The target, a MarR family protein from Alphaproteobacteria: MQQPPLSARFGQQLGVVSTLYRGLIERLLAPHDVTWAQFTLLLHLARRGGPSRISEIAVAIELTQPAVTKVVQKFVNQRLVEVRRDDADARNRLVRITAEGMARLEAMQRSFGPVFVDLLQGWEELDLERLIADLTRLSEKLTALNDAERKR

The starting design, an 85-residue minibinder with three helices: SKKEIVEAILDILIDEFDAIEKFMIRNGIITEEQRDELNDKFLDFIEAVQEDGGFTDEALDLFDDFLDFLEEIIEDYLESQEENQ

Predicted starting complex, target first:
């Protein structure tokens, strides 16, 4: 039986890994009463290191703007994020993670530690570093492709 | 409490708007520029309700502005479909 093309094998494995990873993270988030959308929003703001517009967040985490608004409103009520109008253009609403939001994210990530130790056990450090670099390059290519498709 | 009731109503409105936006995007009814403006109007309404602590006349005027723009988008789309018949 002939082996599938590389593109098909790549797509199949990426899809399987993505599905399994999301399922694992969702189970780890359950004790914290945090959904995937909520977690990815906090993670995005933490990685960005600065304020983001709701439209930018929506693109970044693949949600509609109303869906992002719902998460933002909940997190404002919990003091995990804050919203300010842009000094340069008051129509722009800028969302940023608070110190309490950072602490909440870090506590969740710390609670994931034992599972990630098990997941990565048996991998050589150099191989993991190379995998991370390849995934980073892949994420940059996917971002560019998604941006191009959105502009069509 | 009043705050809890107001937040529950806003939650429902956000969910309904999300469904409407998805429908309009899927069916090509709304452009990206119209979507951004529509969302800006909705956010103005949300902020007014939160600042006022309820559905004041000012907040409801902003909601009417949102609905008027939504209606305009739909009417423009329907008019374009009639011209293509």
């Amino acid at each position: 039986m002939q082996q599938p093309p590389l593109s098909a094998r790549f797509g199949q494995q990426l899809g399987v890994v993505s599905t399994l990873y999301r399922g694992l993270i969702e189970r780890l988030l359950a004790p914290h009463d945090v959904t995937w959308a909520q977690f990815t929003l906090l993670l995005h703001l933490a990685r960005r290191g600065g304020p983001s517009r709701i439209s930018e967040i929506a693109v970044a985490i693949e949600l509609t703007q109303p869906a992002v608004t719902k998460v933002v409103q909940k997190f404002v009520n919990q003091r995990l994020v804050e919203v300010r109008r842009d000094d340069a253009d008051a129509r722009n609403r800028l969302v940023r993670i608070t110190a309490e939001g950072m602490a909440r994210l870090e506590a969740m990530q710390r609670s994931f530690g034992p599972v990630f130790v098990d997941l990565l056990q048996g991998w050589e450090e150099l191989d993991l570093e190379r995998l991370i670099a390849d995934l980073t390059r892949l994420s940059e290519k996917l971002t560019a492709l998604n941006d191009a498709e959105r502009k069509r | 409490s009043k705050k809890e009731i107001v937040e529950a109503i806003l939650d429902i409105l956000i969910d309904e708007f999300d469904a409407i936006e998805k429908f309009m995007i899927r069916n090509g009814i709304i452009t990206e520029e119209q979507r951004d403006e529509l969302n800006d109007k909705f956010l103005d309404f949300i902020e007014a309700v939160q600042e006022d602590g309820g559905f004041t006349d000012e907040a409801l005027d902003l909601f009417d502005d949102f609905l008027d723009f939504l209606e305009e988008i739909i009417e423009d789309y329907l008019e374009s479909q009639e011209e293509n018949q």

The site centers on a target helix bearing Gln65, Pro66, Thr69, Lys70 and Gln73, with Thr64 in the loop before it. Nearby lie the target's Ile54 and, on strands, Arg85 and Arg93. The binder meets this surface with its first and second helices.

All structures here are computed, and each effect on binding is a judgment drawn from a modelled interface, not a measurement. Each trial alters the current lead, the best binder design so far.

## Trial 1: D11Y and E21W

In the binder's first helix, Asp11 grazes target Lys70 and Glu21 rests against target Pro66. What happens when both become aromatic?

The pair is strongly disfavored by the calculation, which finds no reliable placement for the binder. Added bulk or lost charge at either position could be responsible.

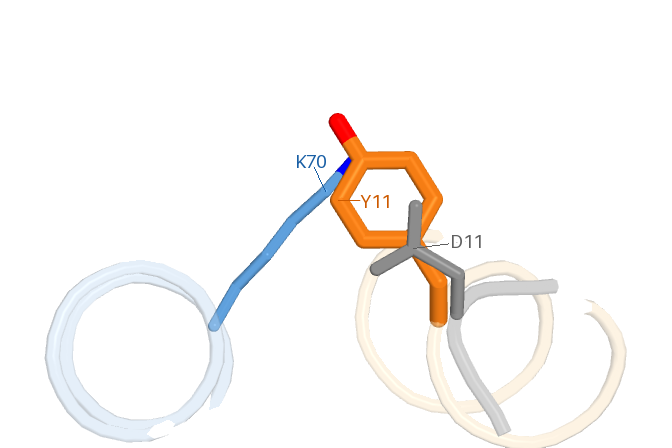
D11Y near target Lys70, laid onto the earlier pose, with the old side chain gray, the new one orange and target residues blue. Throughout, dashed lines are the polar contacts of just the one model drawn; the text goes by what most predictions agree on, which may be fewer bonds.

## Trial 2: Q50K and F63Y

Binder Gln50, in the second helix, hydrogen-bonds to target Gln73, while Phe63, in the third, has no lasting target contact. How do lysine and tyrosine fare?

They are predicted to impair binding severely, leaving the pose uncertain. Q50K is the likelier cause because it alters a contact, but it is not tested alone.

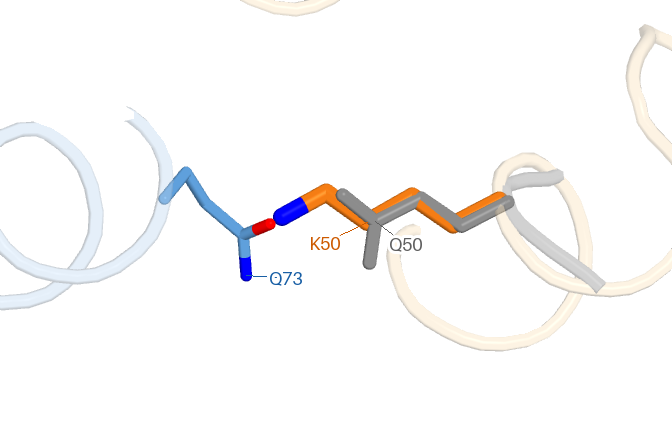
Q50K beside target Gln73, laid onto the earlier pose.

## Trial 3: E71A and E82A

Neither Glu71 nor Glu82, in the binder's third helix, steadily touches the target. What does trimming both to alanine do?

Predicted binding is essentially unchanged, and the starting design remains the current lead. The alanines also stay clear of the target, although binder Ile46 now leans on target Gln73.

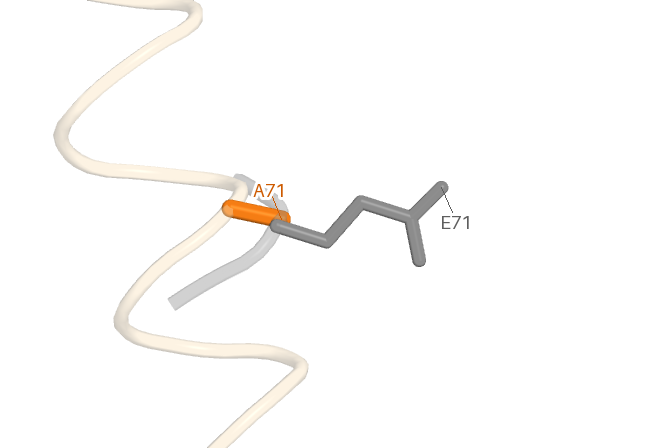
E71A, with no target residue near enough to draw.

## Trial 4: N39D

Asn39, in the binder's second helix, lies against target Gln65. Does it matter if this amide becomes an acid?

The substitution is predicted to destabilize the complex, and no dependable pose emerges. Since the shapes are so similar, the new charge or the lost hydrogen-bond donor probably explains it.

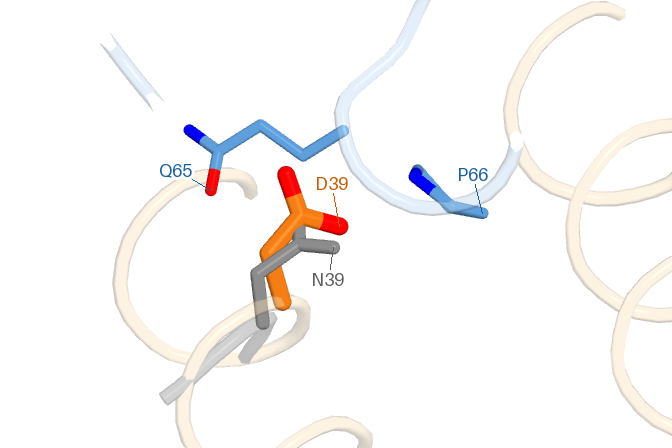
N39D with target Gln65 and Pro66.

## Trial 5: D40S

Next door, binder Asp40 only brushes target Arg93. What follows from a serine here?

D40S is predicted to improve binding and enters the current lead. Ser40 hydrogen-bonds to Arg93, and binder Asp15 gains packing against target Lys70. A small hydroxyl may fit here better than a carboxylate, even beside a positive charge.

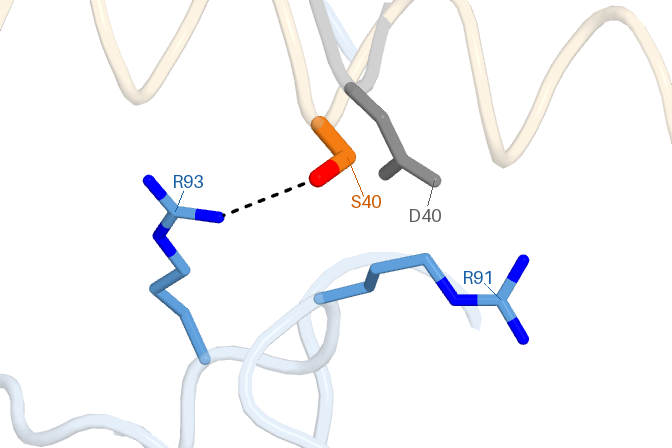
D40S with target Arg91 and Arg93.

## Trial 6: F17L and E21D

Phe17 and Glu21 of the binder's first helix both press on target Pro66. How do smaller relatives compare?

The calculation disfavors them. Both still reach Pro66, and Asp21 adds target Thr64, but binder Asp15 and Asp18 lose their packing on target Lys70 and Pro66, respectively. The smaller side chains may subtly change how the helix sits.

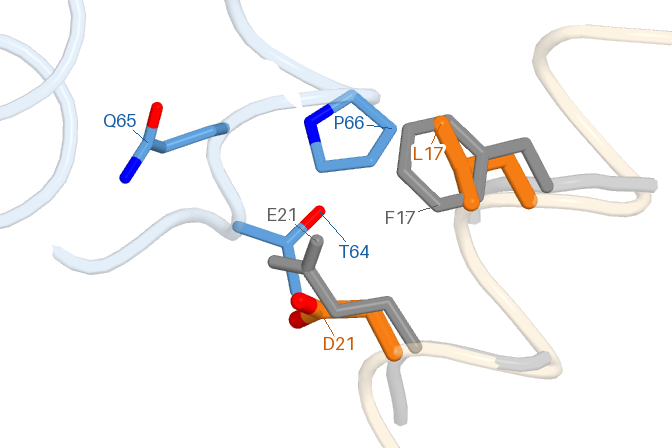
F17L and E21D with target Thr64, Gln65 and Pro66.

## Trial 7: L43D

Leu43, in the binder's second helix, nestles among target Ile54, Thr69 and Arg93. What would aspartate do beside that arginine?

It is predicted to destabilize the complex greatly, and the binder cannot be placed with confidence. Burying a charge where leucine offers nonpolar packing likely costs more than the arginine can repay.

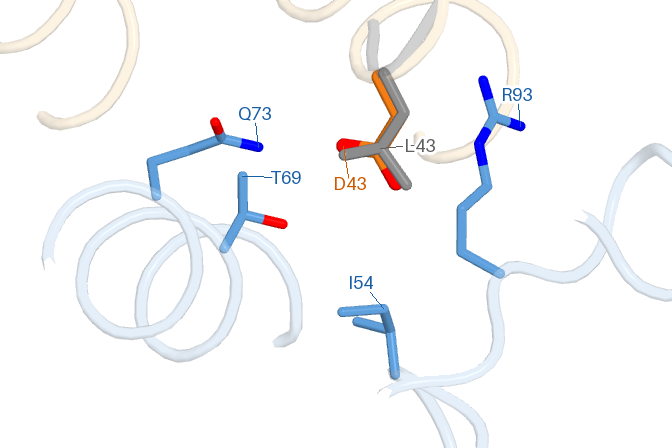
L43D among target Ile54, Thr69, Gln73 and Arg93, laid onto the earlier pose.

## Trial 8: I14S

Ile14, in the binder's first helix, sits against target Pro66 and Lys70. How does a small polar residue serve there?

Serine is heavily disfavored by the calculation, with no trustworthy pose. Proline's ring and lysine's long stem are hydrocarbon, and serine is probably too short and polar to cover them.

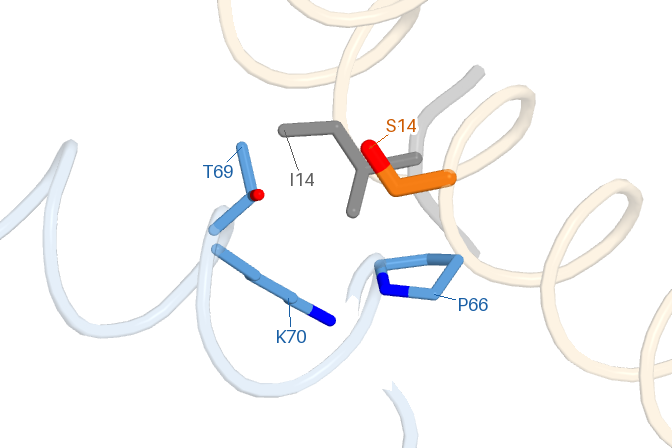
I14S with target Pro66, Thr69 and Lys70.

## Trial 9: R35I and E47D

On the binder's second helix, Arg35 skims target Gln65, and Glu47 forms salt bridges with target Arg85 and Arg93. What comes of an isoleucine and a shorter acid?

Together they are predicted to stabilize the complex, and both are carried forward. Asp47 keeps the salt bridges, Ile35 only skims Gln65, and binder Ser40 loses its hydrogen bond to Arg93. These contacts do not explain the gain.

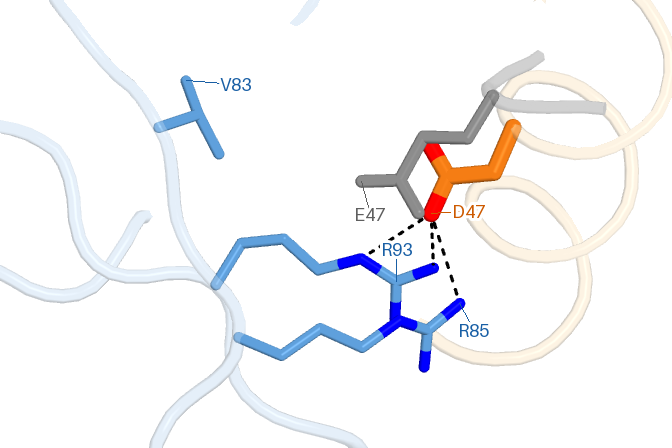
E47D with target Val83, Arg85 and Arg93.

## Trial 10: E21M

Binder Glu21 rests on the nonpolar ring of target Pro66. What if methionine takes its place?

This is predicted to impair binding sharply, and the pose becomes unreliable. The acid may matter in ways its packing does not reveal. Its length might matter too, given the earlier aspartate, though that came with F17L.

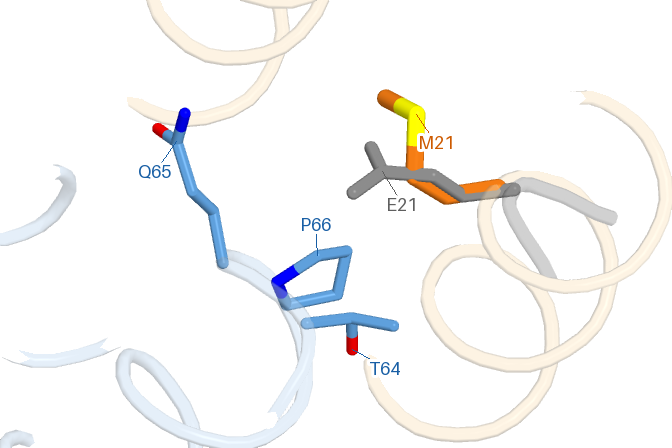
E21M near target Thr64, Gln65 and Pro66, laid onto the earlier pose.

## Trial 11: D18W

Asp18, in the binder's first helix, hydrogen-bonds to target Thr64 and touches Pro66. How is tryptophan received?

The calculation strongly disfavors it and yields no convincing arrangement. The large ring probably crowds the start of the target helix while forfeiting the bond to Thr64.

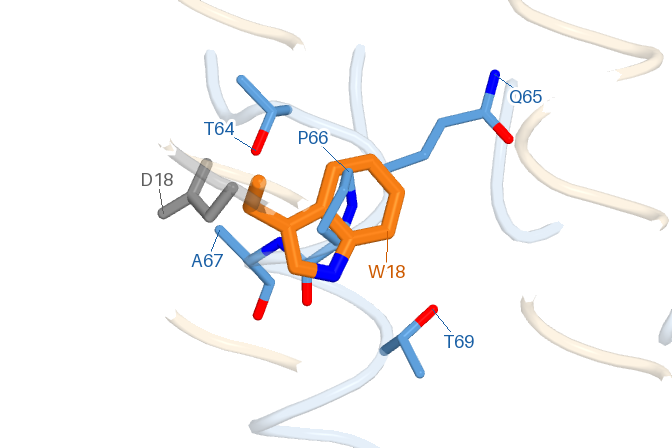
D18W near target Thr64, Pro66 and Ala67, laid onto the earlier pose.

## Trial 12: L43Q

Binder Leu43 contacts target Ile54, Thr69 and Arg93, with a backbone hydrogen bond to the arginine. What about glutamine, polar but uncharged?

L43Q is predicted to destabilize the complex severely, with no settled pose. Taken with L43D, this suggests that the site needs nonpolar surface, and that charge alone was not the trouble.

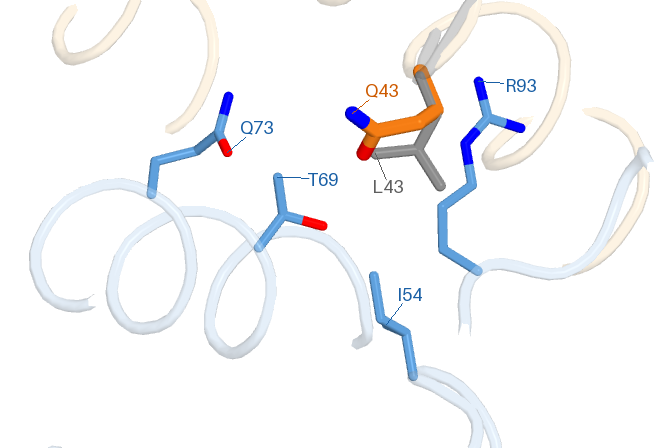
L43Q among target Ile54, Thr69, Gln73 and Arg93, laid onto the earlier pose.

## Trial 13: E32T

Glu32, early in the binder's second helix, just reaches target Arg150. Does threonine make a difference?

The calculation is about indifferent, so the current lead keeps Glu32. Thr32 has no steady target contact, suggesting that the glancing one contributes little.

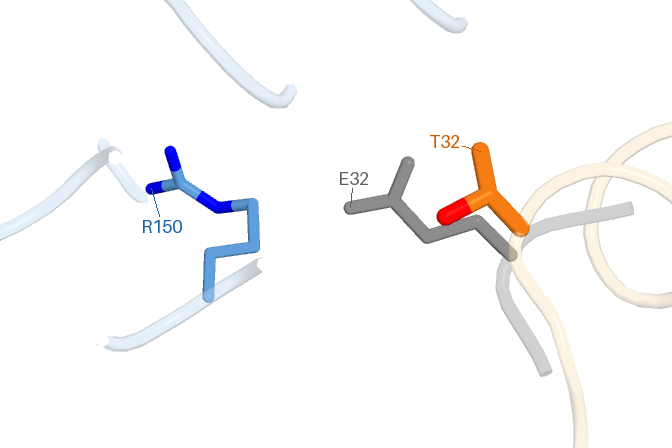
E32T with target Arg150.

## Trial 14: D47E and Q50K

Binder Asp47 pairs with target Arg85 and Arg93, and binder Gln50 hydrogen-bonds to target Gln73. What happens when glutamate returns alongside a lysine?

The combination is predicted to impair binding greatly, leaving no credible pose. Earlier leads tolerate Glu47, so suspicion again falls on Lys50, whose charge may suit this basic surface poorly.

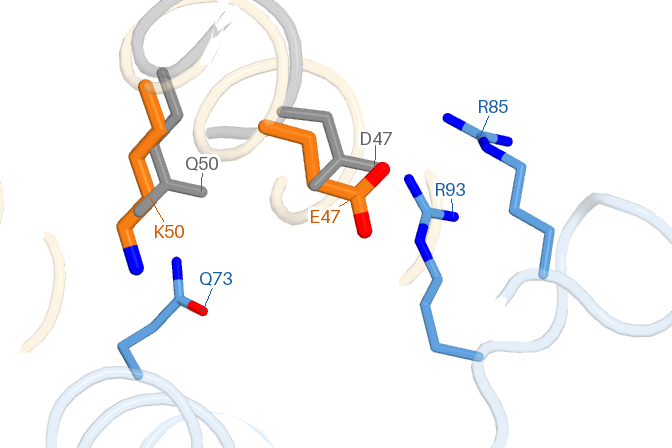
D47E and Q50K with target Gln73, Arg85 and Arg93, laid onto the earlier pose.

## Trial 15: L43W and I46L

Binder Leu43 lies among target Ile54, Thr69 and Arg93, and a turn away Ile46 grazes target Thr69 and Gln73. How do tryptophan and leucine fare?

They are favored by the calculation and join the current lead. Trp43 keeps leucine's packing partners, extends to target Val72, Gln73 and Val83, and hydrogen-bonds to Thr69. Leu46 settles against Gln73. Elsewhere, binder Asp18 gains target Ala67, while binder Ile14 leaves Pro66 and binder Gln50 loses its bond to Gln73. The indole plausibly fills a hollow that leucine only partly occupies, though neither substitution is isolated.

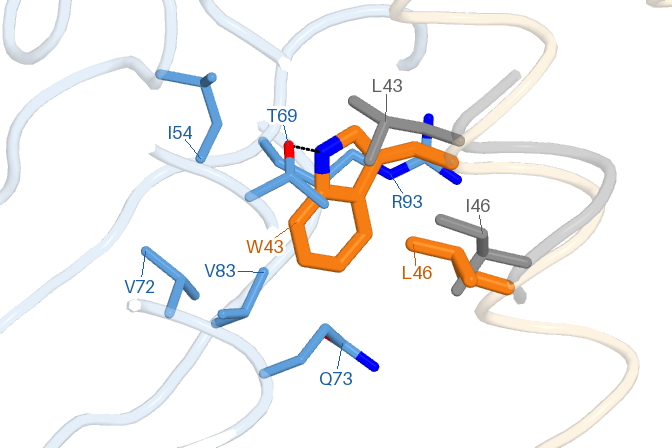
L43W and I46L with target Ile54, Thr69, Val72, Gln73, Val83 and Arg93.

## Trial 16: D18F and D47Q

Binder Asp18 engages target Thr64, Pro66 and Ala67, while binder Asp47 bridges to target Arg85 and Arg93. What if both acids give way to neutral residues?

The change is predicted to destabilize the complex greatly, and the binder shifts. Phe18 meets target Gln65, Pro66 and Thr69, and Gln47 hydrogen-bonds to target Arg93 and the Val83 backbone. Binder Phe17 and Glu21 come off Pro66. The new contacts apparently cannot replace the salt bridges and the Thr64 bond.

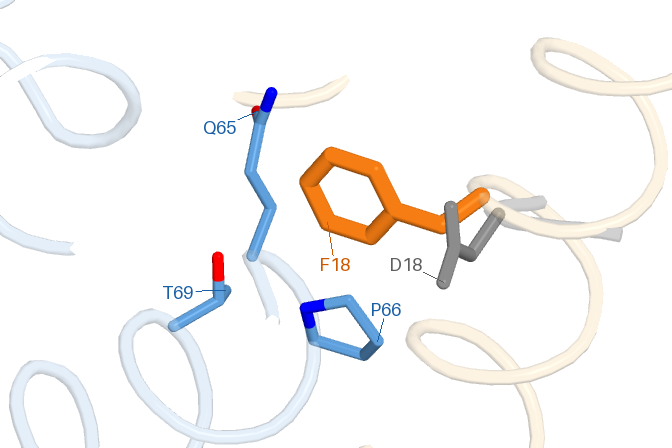
D18F with target Gln65, Pro66 and Thr69, the old binder laid onto the new pose.

## Trial 17: D18E and E32Q

Binder Asp18 hydrogen-bonds to target Thr64, and binder Glu32 brushes target Arg150 and Lys151. What do two conservative substitutions bring?

They are predicted to impair binding. Glu18 retains the bond and its contacts with target Pro66 and Ala67, while Gln32 faintly touches target Gln65. The contacts offer no clear cause, though the longer acid may fit less comfortably.

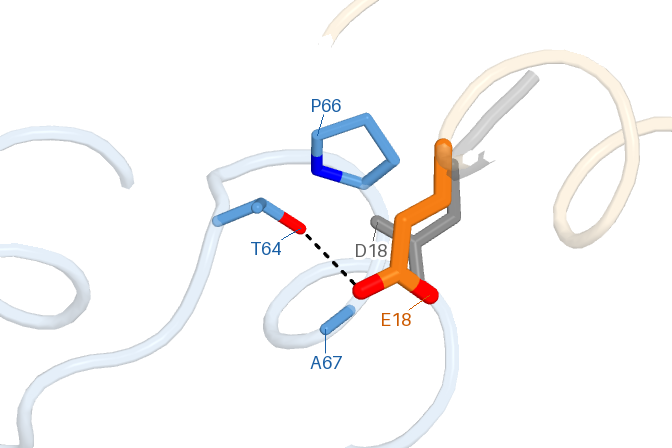
D18E with target Thr64, Pro66 and Ala67.

## Trial 18: E32R and W43F

Binder Glu32 lies at the fringe by target Arg150 and Lys151, while Trp43 spans the hollow and bonds to target Thr69. How do arginine and phenylalanine compare?

The pair is strongly disfavored by the calculation. Arg32 finds no steady partner, and Phe43 holds only target Ile54 and Arg93. The lost reach and hydrogen bond are the likely cause, although the charge reversal may contribute.

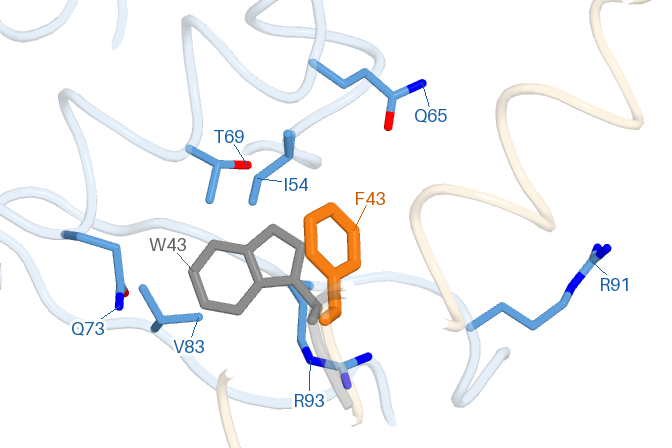
W43F with target residues including Ile54, Thr69, Val83 and Arg93.

## Trial 19: E7R and I35F

Glu7, in the binder's first helix, lightly touches target Asn77, and binder Ile35 now rests on target Gln65. What results from arginine and phenylalanine here?

They are predicted to impair binding severely, and the pose moves. Arg7 makes a backbone hydrogen bond with Asn77 but lies against the like-charged target Arg79, while Phe35 meets target Pro66. Binder Phe17 loses Pro66, and binder Ile14 and Asp15 lose their packing on target Lys70. Repulsion, bulk or both may displace the binder.

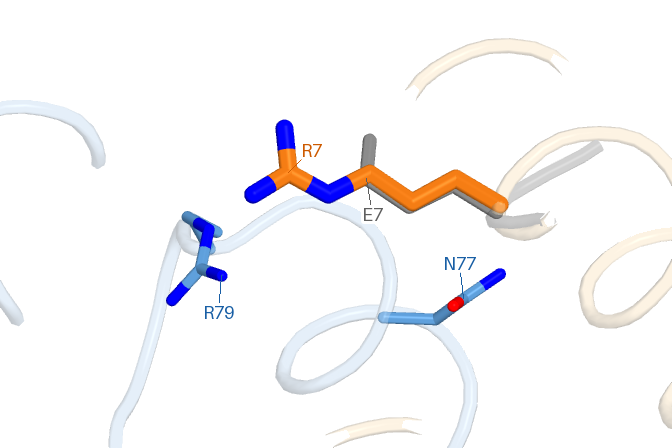
E7R with target Asn77 and Arg79, the old binder laid onto the new pose.

## What the target wants

The best design is the lead from trial 15, carrying R35I, D40S, L43W, I46L and E47D. Its interface is confidently modelled, and the calculation favors it far above the start.

Its sequence: SKKEIVEAILDILIDEFDAIEKFMIRNGIITEEQIDELNSKFWDFLDAVQEDGGFTDEALDLFDDFLDFLEEIIEDYLESQEENQ

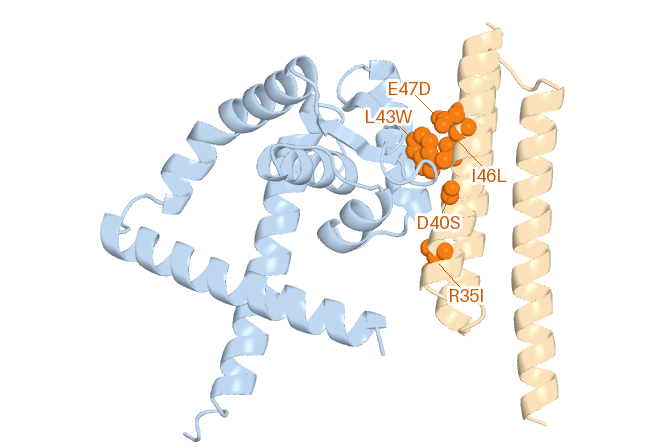
The final complex, with the target pale blue, the binder pale orange and side chains that differ from the start as orange spheres.

The predictions favor a large, mostly nonpolar side chain at binder position 43, in the hollow lined by target Ile54, Thr69, Val72 and Val83. Tryptophan, which also hydrogen-bonds to Thr69, does best, tested together with Leu46. Around it, the favored design answers the target's arginines with acids: Asp44 and Asp47 for Arg85 and Arg93, and Glu37 for Arg91. A small serine is preferred at binder position 40, where it ends up bonded to the Arg91 backbone, and neutral Asn39 is preferred beside target Gln65.

On the binder's first helix, the predictions favor keeping hydrophobic Ile14 against target Lys70, Phe17 and Glu21 against target Pro66, and the short acid Asp18 bonded to target Thr64. Binder Asp11 and Asp15 add salt bridges to Lys70.

They disfavor serine at binder position 14, aspartate or glutamine at 43, an acid at 39, aromatic bulk at 18 and methionine at 21. Every variant adding a lysine or arginine is also disfavored, though each carries a second substitution. Removing the peripheral acids at 32, 71 and 82 makes little predicted difference.